Biochemist: The target is an exoribonuclease phosphorolytic domain-containing protein from Mesangiospermae, possibly a single domain of it: MEVDRADGRNPNQLRPLACSCSILHRAHGSASWSQGDTKVLAAVYGPKAGTKKNENPEKASIEVIWKPRTGQIGKPEKEYEIILKRTLQSICILTINPNTTTSVIIQVVHDDGALLPCAINAACAALVDAGIPMKHLAVAICCCSAESGYCILDPTKLEEQVIIISFLMIIMSFCGHE

The starting design is a 64-residue minibinder: MTKEEFKKALKEFKKEVKSSDLAEKFFENAEINLEFQADEMEEKGLKPENFVKMVKLLFEGLQQ

Predicted starting complex, target first:
Amino acid sequence: MEVDRADGRNPNQLRPLACSCSILHRAHGSASWSQGDTKVLAAVYGPKAGTKKNENPEKASIEVIWKPRTGQIGKPEKEYEIILKRTLQSICILTINPNTTTSVIIQVVHDDGALLPCAINAACAALVDAGIPMKHLAVAICCCSAESGYCILDPTKLEEQVIIISFLMIIMSFCGHE
Amino acid sequence: MTKEEFKKALKEFKKEVKSSDLAEKFFENAEINLEFQADEMEEKGLKPENFVKMVKLLFEGLQQ
């Protein structure tokens, strides 16, 4: 019963991953990231000398803009923006470009579950493609628990319907250079 | 459940895992991620045993 995933995966299996960089000519850097049918595009613009009031004279600012597939962002997407901004701030070397803003645009192409991990992975790939100074590389995976206590990695959208809690795991590795 | 109970459960699971570079990096990051998510996990009623199940699954997934 508990091992019967519709796509035949074991509880510890991720869906097929795919990444393509430099997918948007006008962006400073860009990437698409797929986990099964879930697909997210990330675009990085900047760093740009800022005229915004939220600039910091000691370090670069990172702005995250979440774009859902349709409609306007709601409470979940605003929480995703906060988590993503915090994550990106922790992996980038922000002191090199003070008084600048780097914008990271997240465009959802298709959401078939595990959207936030997919977005984090896309954003990280886009930052690398943009040549943003980084102290870590990051990859994200989530694990979810159903009401029954059954746990699975990388849930589909259908599987998310029975999830009561998830744990987001972001793995950071030093890039050690630059 | 408090953040300290989750941390204790994580440390106990770490003792059961064979030491390696992968394991050290994994548990280092698991502790960091726990710091940010512990309050939500407590609010939603997650128990340490279920948390350990999820962490175990994550570690297994990384080895693939």

Where do they meet?

Structural biologist: Mostly along the target's strands. The binder's second helix follows target residues I165 to M172, hydrogen-bonding to their backbone, and also reaches R86 on a target helix. Its third helix covers a largely nonpolar target patch around I141, C143, C151, L153 and F167, and extends to the loop bearing P11 and N12. Every structure and binding verdict here comes from computation rather than experiment.

Biochemist: The first trial makes A30I and M54I. Binder A30 touches target M169, while M54 lies against target C143, C144, S145, C151 and F167. Is this a better binder, a worse one, or equivalent?

Structural biologist: A worse one, by prediction, with no reliable placement on the target. Branched isoleucine may fit poorly at either site, but the two effects cannot be separated.

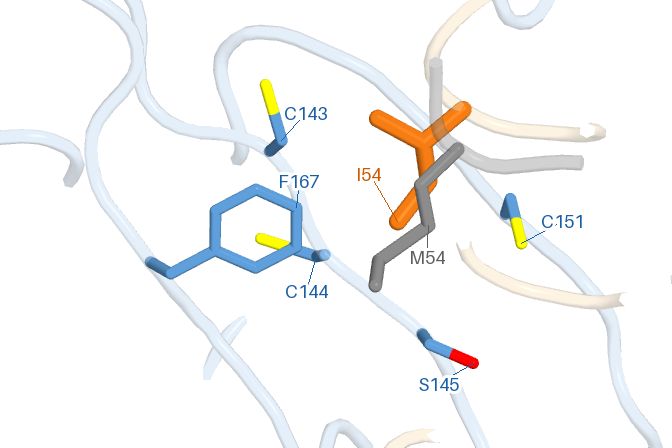
M54I is shown beside target C143, C144, S145, C151 and F167, with the old side chain gray, the new one orange and target residues blue. The close-ups each come from a single predicted structure, whose polar contacts are dashed; a bond that most other predictions lack is treated as absent in the text.

Biochemist: Next come L34I and L62K. L34 grazes target F167, and L62 rests on target I141 and I171. Does the variant lose affinity?

Structural biologist: Yes, predicted affinity falls sharply, and no clear binding mode emerges. Putting charged lysine against two isoleucines is a plausible cost, though L34I may contribute.

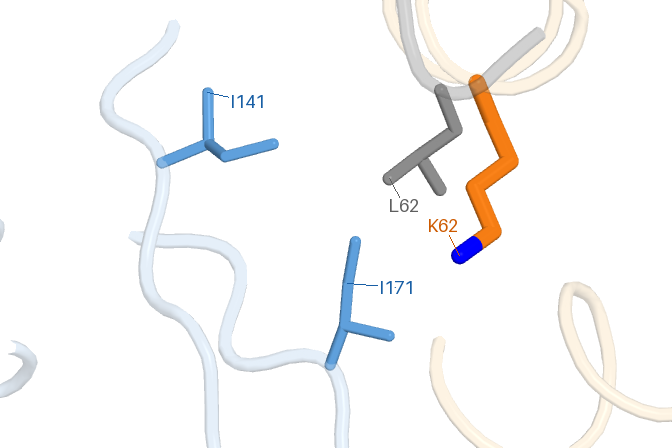
L62K is shown with target I141 and I171.

Biochemist: Binder F36 leans on target R86, and E60 hydrogen-bonds to target N12. In which direction do F36E and E60N push binding?

Structural biologist: Downward, in the model. Glutamate could in principle pair with arginine, but the complex is too uncertain to show what either new residue does.

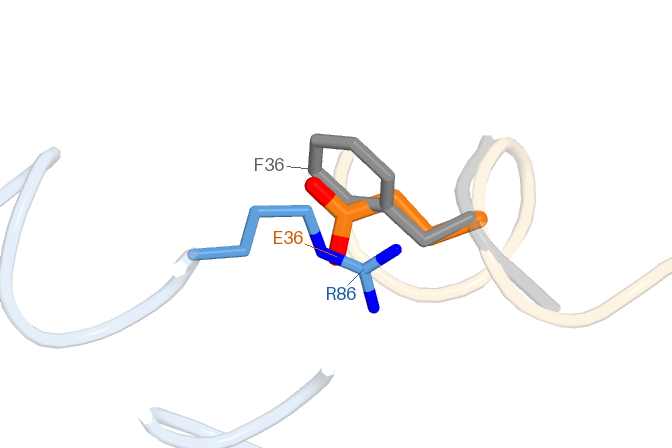
F36E is shown with target R86.

Biochemist: Now L57M and L58I. L57 spans target P11, N12, C143 and C151 to L153; L58 meets target I141, C143, L153, F167 and M169. Which word fits the variant's binding, stronger or weaker?

Structural biologist: Neither; it is computed to be about equal, so the starting design remains the incumbent, our best so far. M57 gives up target I152 and L153, and I58 gives up I141, while binder N33 and V55 pick up target F167. Those losses and gains may cancel.

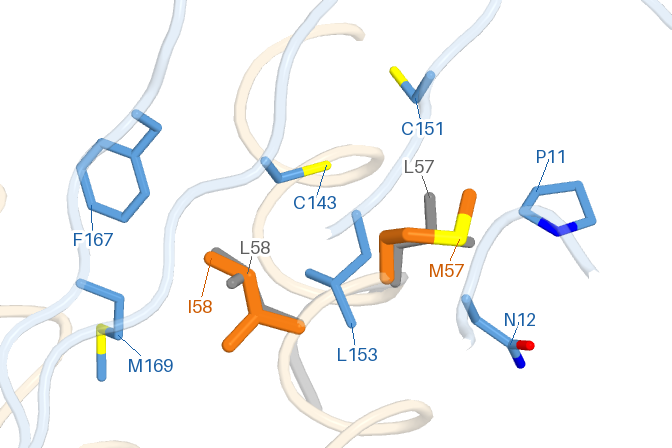
L57M and L58I are shown among target P11, N12, C143, C151, L153, F167 and M169.

Biochemist: Weaker or stronger: the binder with F36E alone, replacing the ring that sits against target R86?

Structural biologist: Much weaker, the prediction says, and without a dependable pose. In this version of the binder, a possible charge pair apparently cannot make up for the ring's packing.

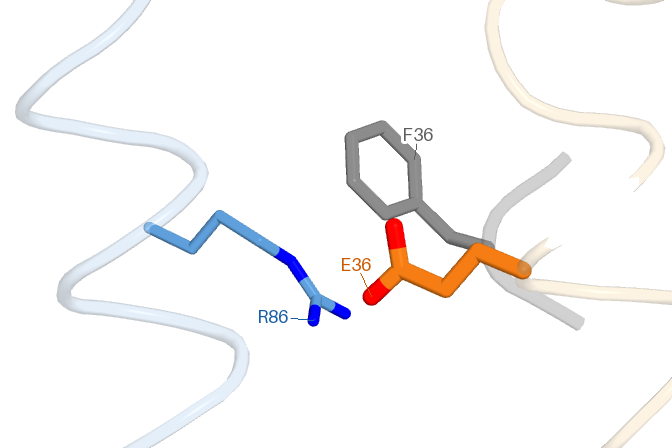
F36E is overlaid on the incumbent's pose beside target R86.

Biochemist: Take A30P and L62I, where alanine touches target M169 and leucine touches target I141 and I171. Would one expect poorer binding than the incumbent's?

Structural biologist: Yes, far weaker binding is expected, and the new contacts are unresolved. Proline lacks the backbone hydrogen a helix needs, so it may distort the second helix, although L62I is not cleared of blame.

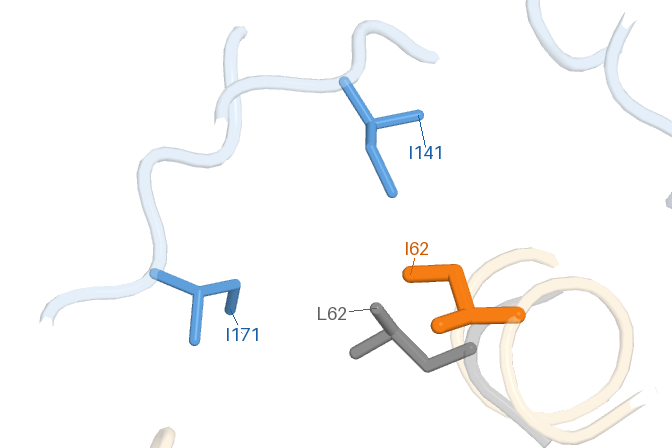
L62I is overlaid on the incumbent's pose near target I141 and I171.

Biochemist: Evaluate F36E with L62V, again changing the partners of target R86 and of I141 and I171. Better, worse or equivalent?

Structural biologist: Far worse, as modelled, with no settled arrangement. Shorter valine may reach less well, but F36E alone already carries a large penalty, so this says little about valine.

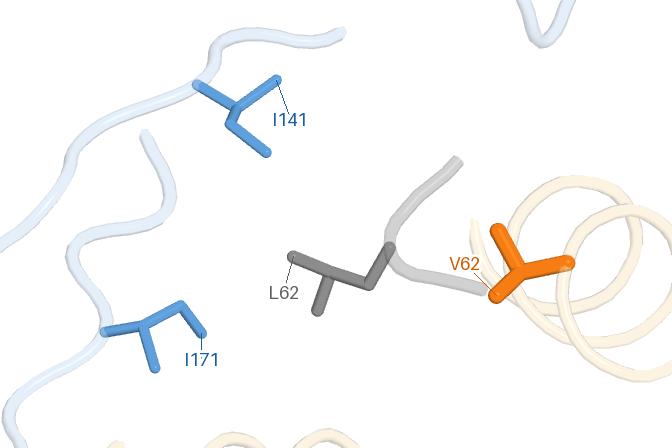
L62V is overlaid on the incumbent's pose near target I141 and I171.

Biochemist: Binder F51 contacts target F167, and L58 sits in the nonpolar patch that includes it. Does a variant with F51Y and L58N lose affinity?

Structural biologist: Yes, computed affinity drops, and its position becomes uncertain. Both changes bring polar groups to a greasy surface, where they may shed water without finding hydrogen-bond partners.

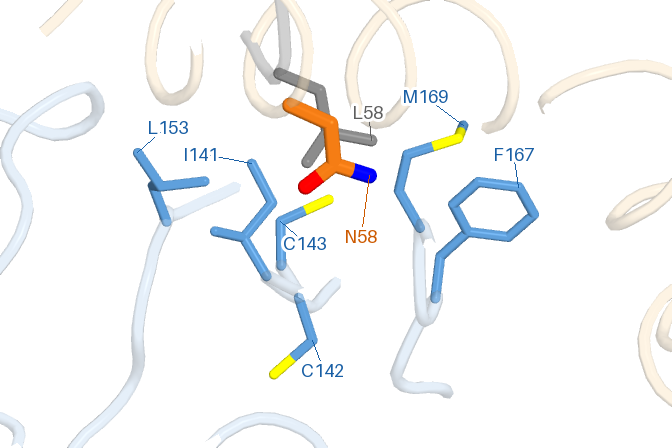
L58N is shown among target I141, C142, C143, L153, F167 and M169.

Biochemist: E60F replaces the glutamate that hydrogen-bonds to target N12. Which way does binding move?

Structural biologist: Downward, by prediction, with no trustworthy geometry to inspect. Phenylalanine's side chain cannot make that bond, but losing it may be only part of the explanation.

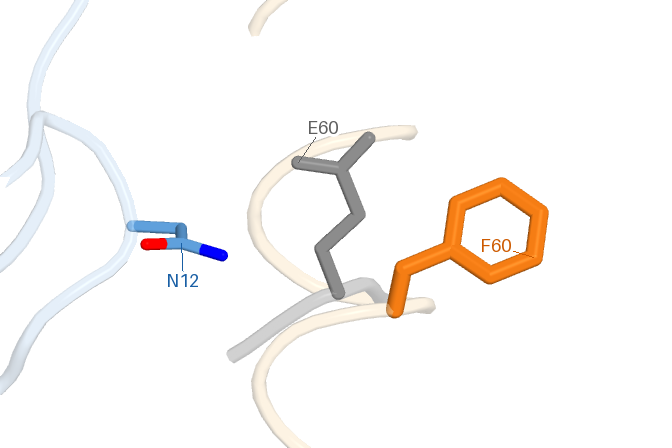
E60F is shown with target N12.

Biochemist: Then N33S and L57A. N33 touches target M169 and hydrogen-bonds to the I170 backbone; L57 bridges the target's P11 loop and strands. Would you call binding stronger or weaker?

Structural biologist: Weaker, in the calculation, which cannot place the binder securely. Serine may be too short for the backbone bond and alanine may leave a hollow; either could account for it.

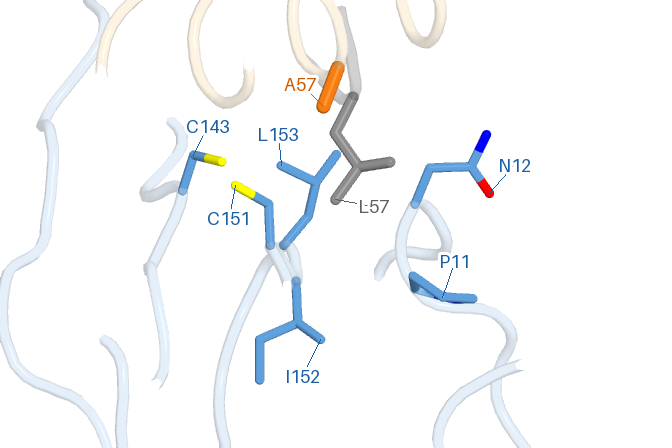
L57A is shown among target P11, N12, C143, C151, I152 and L153.

Biochemist: Weaker or stronger: L58I alone, at the leucine contacting target I141, C143, L153, F167 and M169?

Structural biologist: Stronger, as predicted by the model, and it becomes the incumbent. I58 keeps all those partners except I141. Binder N33 gains target F167, while binder L57 loses L153. Isoleucine may let the helices settle more favorably, though the contacts alone do not explain the gain. The earlier tie suggests that L57M offsets this benefit.

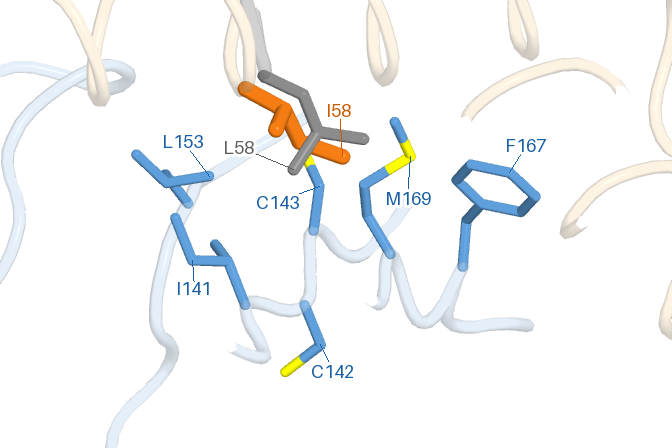
L58I is shown among target I141, C142, C143, L153, F167 and M169.

Biochemist: With I58 carried forward, M54Y replaces the methionine lying across target C143 to S145, C151 and F167. Should we anticipate weaker binding than the incumbent's?

Structural biologist: Yes, weaker binding is anticipated. Tyrosine hydrogen-bonds to target S145 and reaches I165, but leaves C144. Despite some gains elsewhere, binder A30, N33 and Q37 lose packing against target M169, F167 and L168, respectively. The bulky ring may shift the second helix, costing more than its new bond returns.

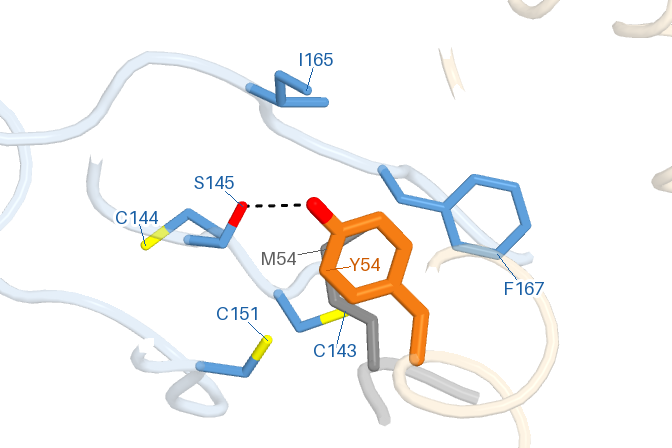
M54Y is shown among target C143, C144, S145, C151, I165 and F167.

Biochemist: Consider I32R and G61Y. I32 has no lasting target contact, and G61 only brushes target N12, L14 and L153. A better binder, worse, or equivalent?

Structural biologist: A better one, by prediction, and both changes are kept. R32 lies against target M172, and Y61 covers target L14, I141 and L153. Nearby contacts rearrange, and binder E60 loses its bond to target N12. Tyrosine plausibly fills space that glycine leaves empty, and may steady the helix, but neither change can claim the credit alone.

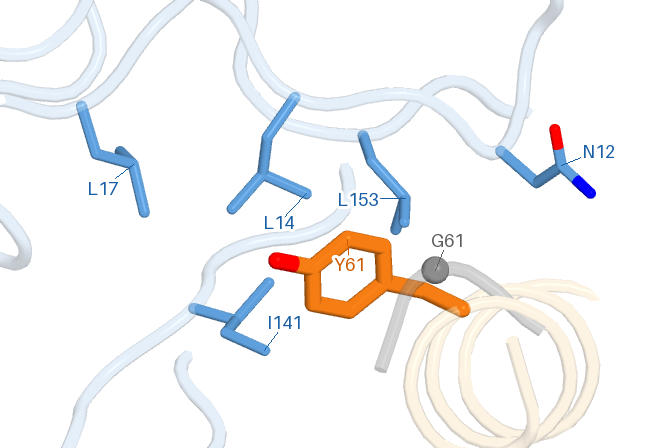
G61Y is shown among target N12, L14, L17, I141 and L153.

Biochemist: K25E reverses the charge of a residue that just skims target M172. Is affinity lost?

Structural biologist: No, modelled affinity rises, and E25 joins the incumbent. It hydrogen-bonds to target S173, probably extending the second helix's hold along that strand.

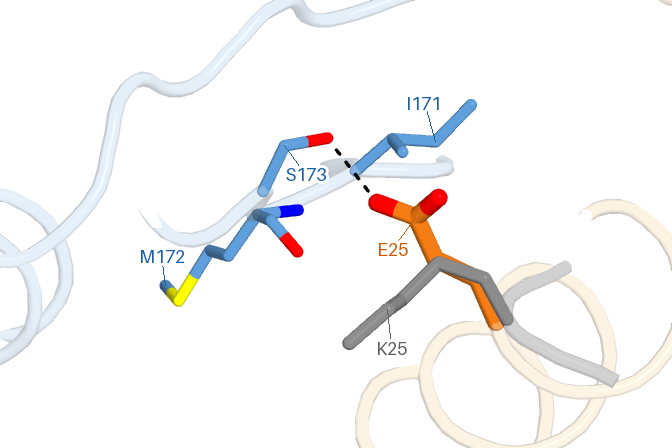
K25E is shown with target I171, M172 and S173.

Biochemist: Binder N29 touches target I171 and hydrogen-bonds to the M172 backbone, and F36 still rests on target R86. Where do N29W and F36D push binding?

Structural biologist: Steeply downward, in the prediction, leaving no credible pose. Tryptophan probably cannot reproduce asparagine's backbone bond in that space, and aspartate removes the ring at 36. Their shares are unknown.

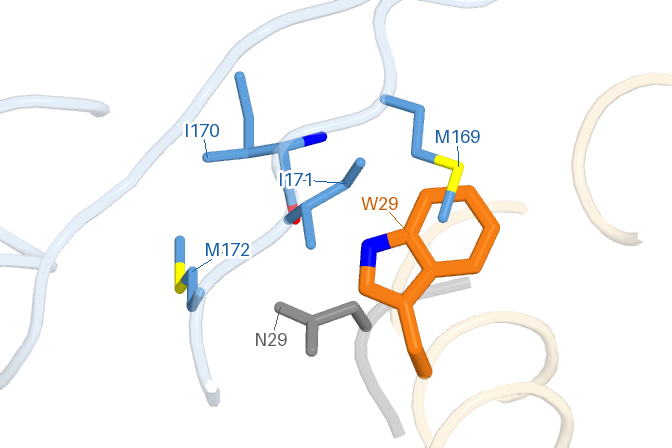
N29W is shown with target M169, I170, I171 and M172.

Biochemist: Next are F36E and N50T. F36 contacts target R86, while N50 hardly reaches target C151. Pick the word for binding: stronger or weaker?

Structural biologist: Stronger, as computed, so both are carried forward. E36 stays against target R86 and forms a salt bridge with it; T50 only grazes target S145, G149 and C151. Binder M54 adds target S166, and E60 regains its bond to N12.

Biochemist: Why does that differ from F36E in the starting design?

Structural biologist: Perhaps the accumulated changes now hold the binder in place without the ring, letting glutamate pair with arginine. N50T could also matter, since it is never tried alone. A change's value can depend on the sequence around it.

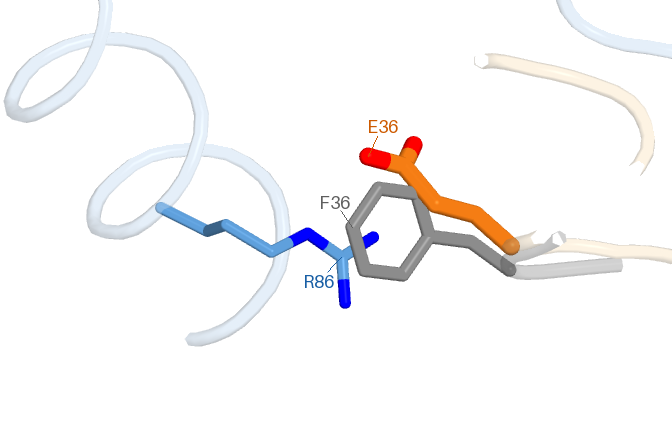
F36E is shown beside target R86.

Biochemist: Weaker or stronger: L57E, at the leucine nestled among target P11, N12, C143, C151, I152 and L153?

Structural biologist: Much weaker, by prediction. Of those partners, glutamate retains only C143 and L153. Binder I58 also loses target F167, and E60 loses its bond to N12. A charge in this mostly nonpolar recess probably disturbs the neighboring packing too.

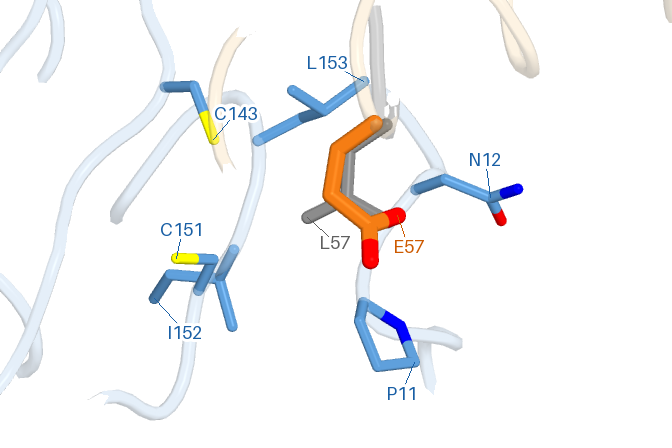
L57E is shown among target P11, N12, C143, C151, I152 and L153.

Biochemist: Which design comes out best overall?

Structural biologist: The one carrying K25E, I32R, F36E, N50T, L58I and G61Y. It is predicted to bind far better than the starting design, with a confidently modelled interface. Its sequence is: MTKEEFKKALKEFKKEVKSSDLAEEFFENAERNLEEQADEMEEKGLKPETFVKMVKLIFEYLQQ

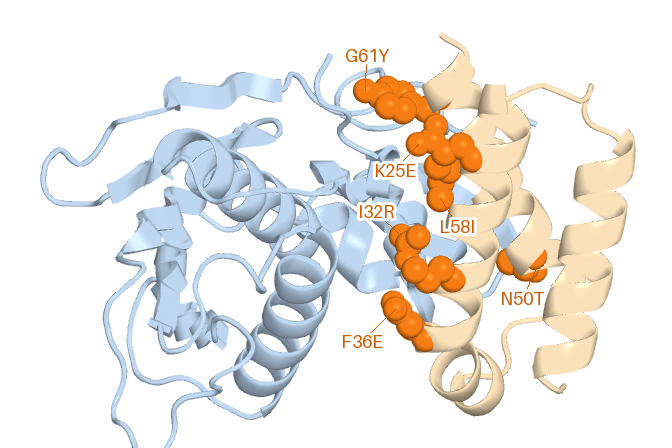
The whole final complex is shown with the target pale blue, the binder pale orange and side chains that differ from the start as orange spheres.

Biochemist: So what does this target want from a binder?

Structural biologist: The predictions favor a closely fitted hydrophobic face on the binder's third helix: flexible methionine at 54, leucine at 57 and isoleucine at 58 over the target patch around C143, with F51 and L62 retained alongside. Tyrosine at 61, favored together with R32, extends that face to target L14.

On the second helix, they favor polar side chains that follow the target strand. Binder N29, R32, N33 and Q37 hydrogen-bond to its backbone, and E25 to target S173. Opposite target R86, phenylalanine at 36 suits the starting design, while glutamate is favored only in the later design with T50.

They argue against charge at 57 and against the aromatic rings tried at 54 and 60. Less certainly, because those changes come in pairs, they also disfavor polar side chains at 58 or 62, proline within the second helix, and replacing the asparagines that hold the target's backbone.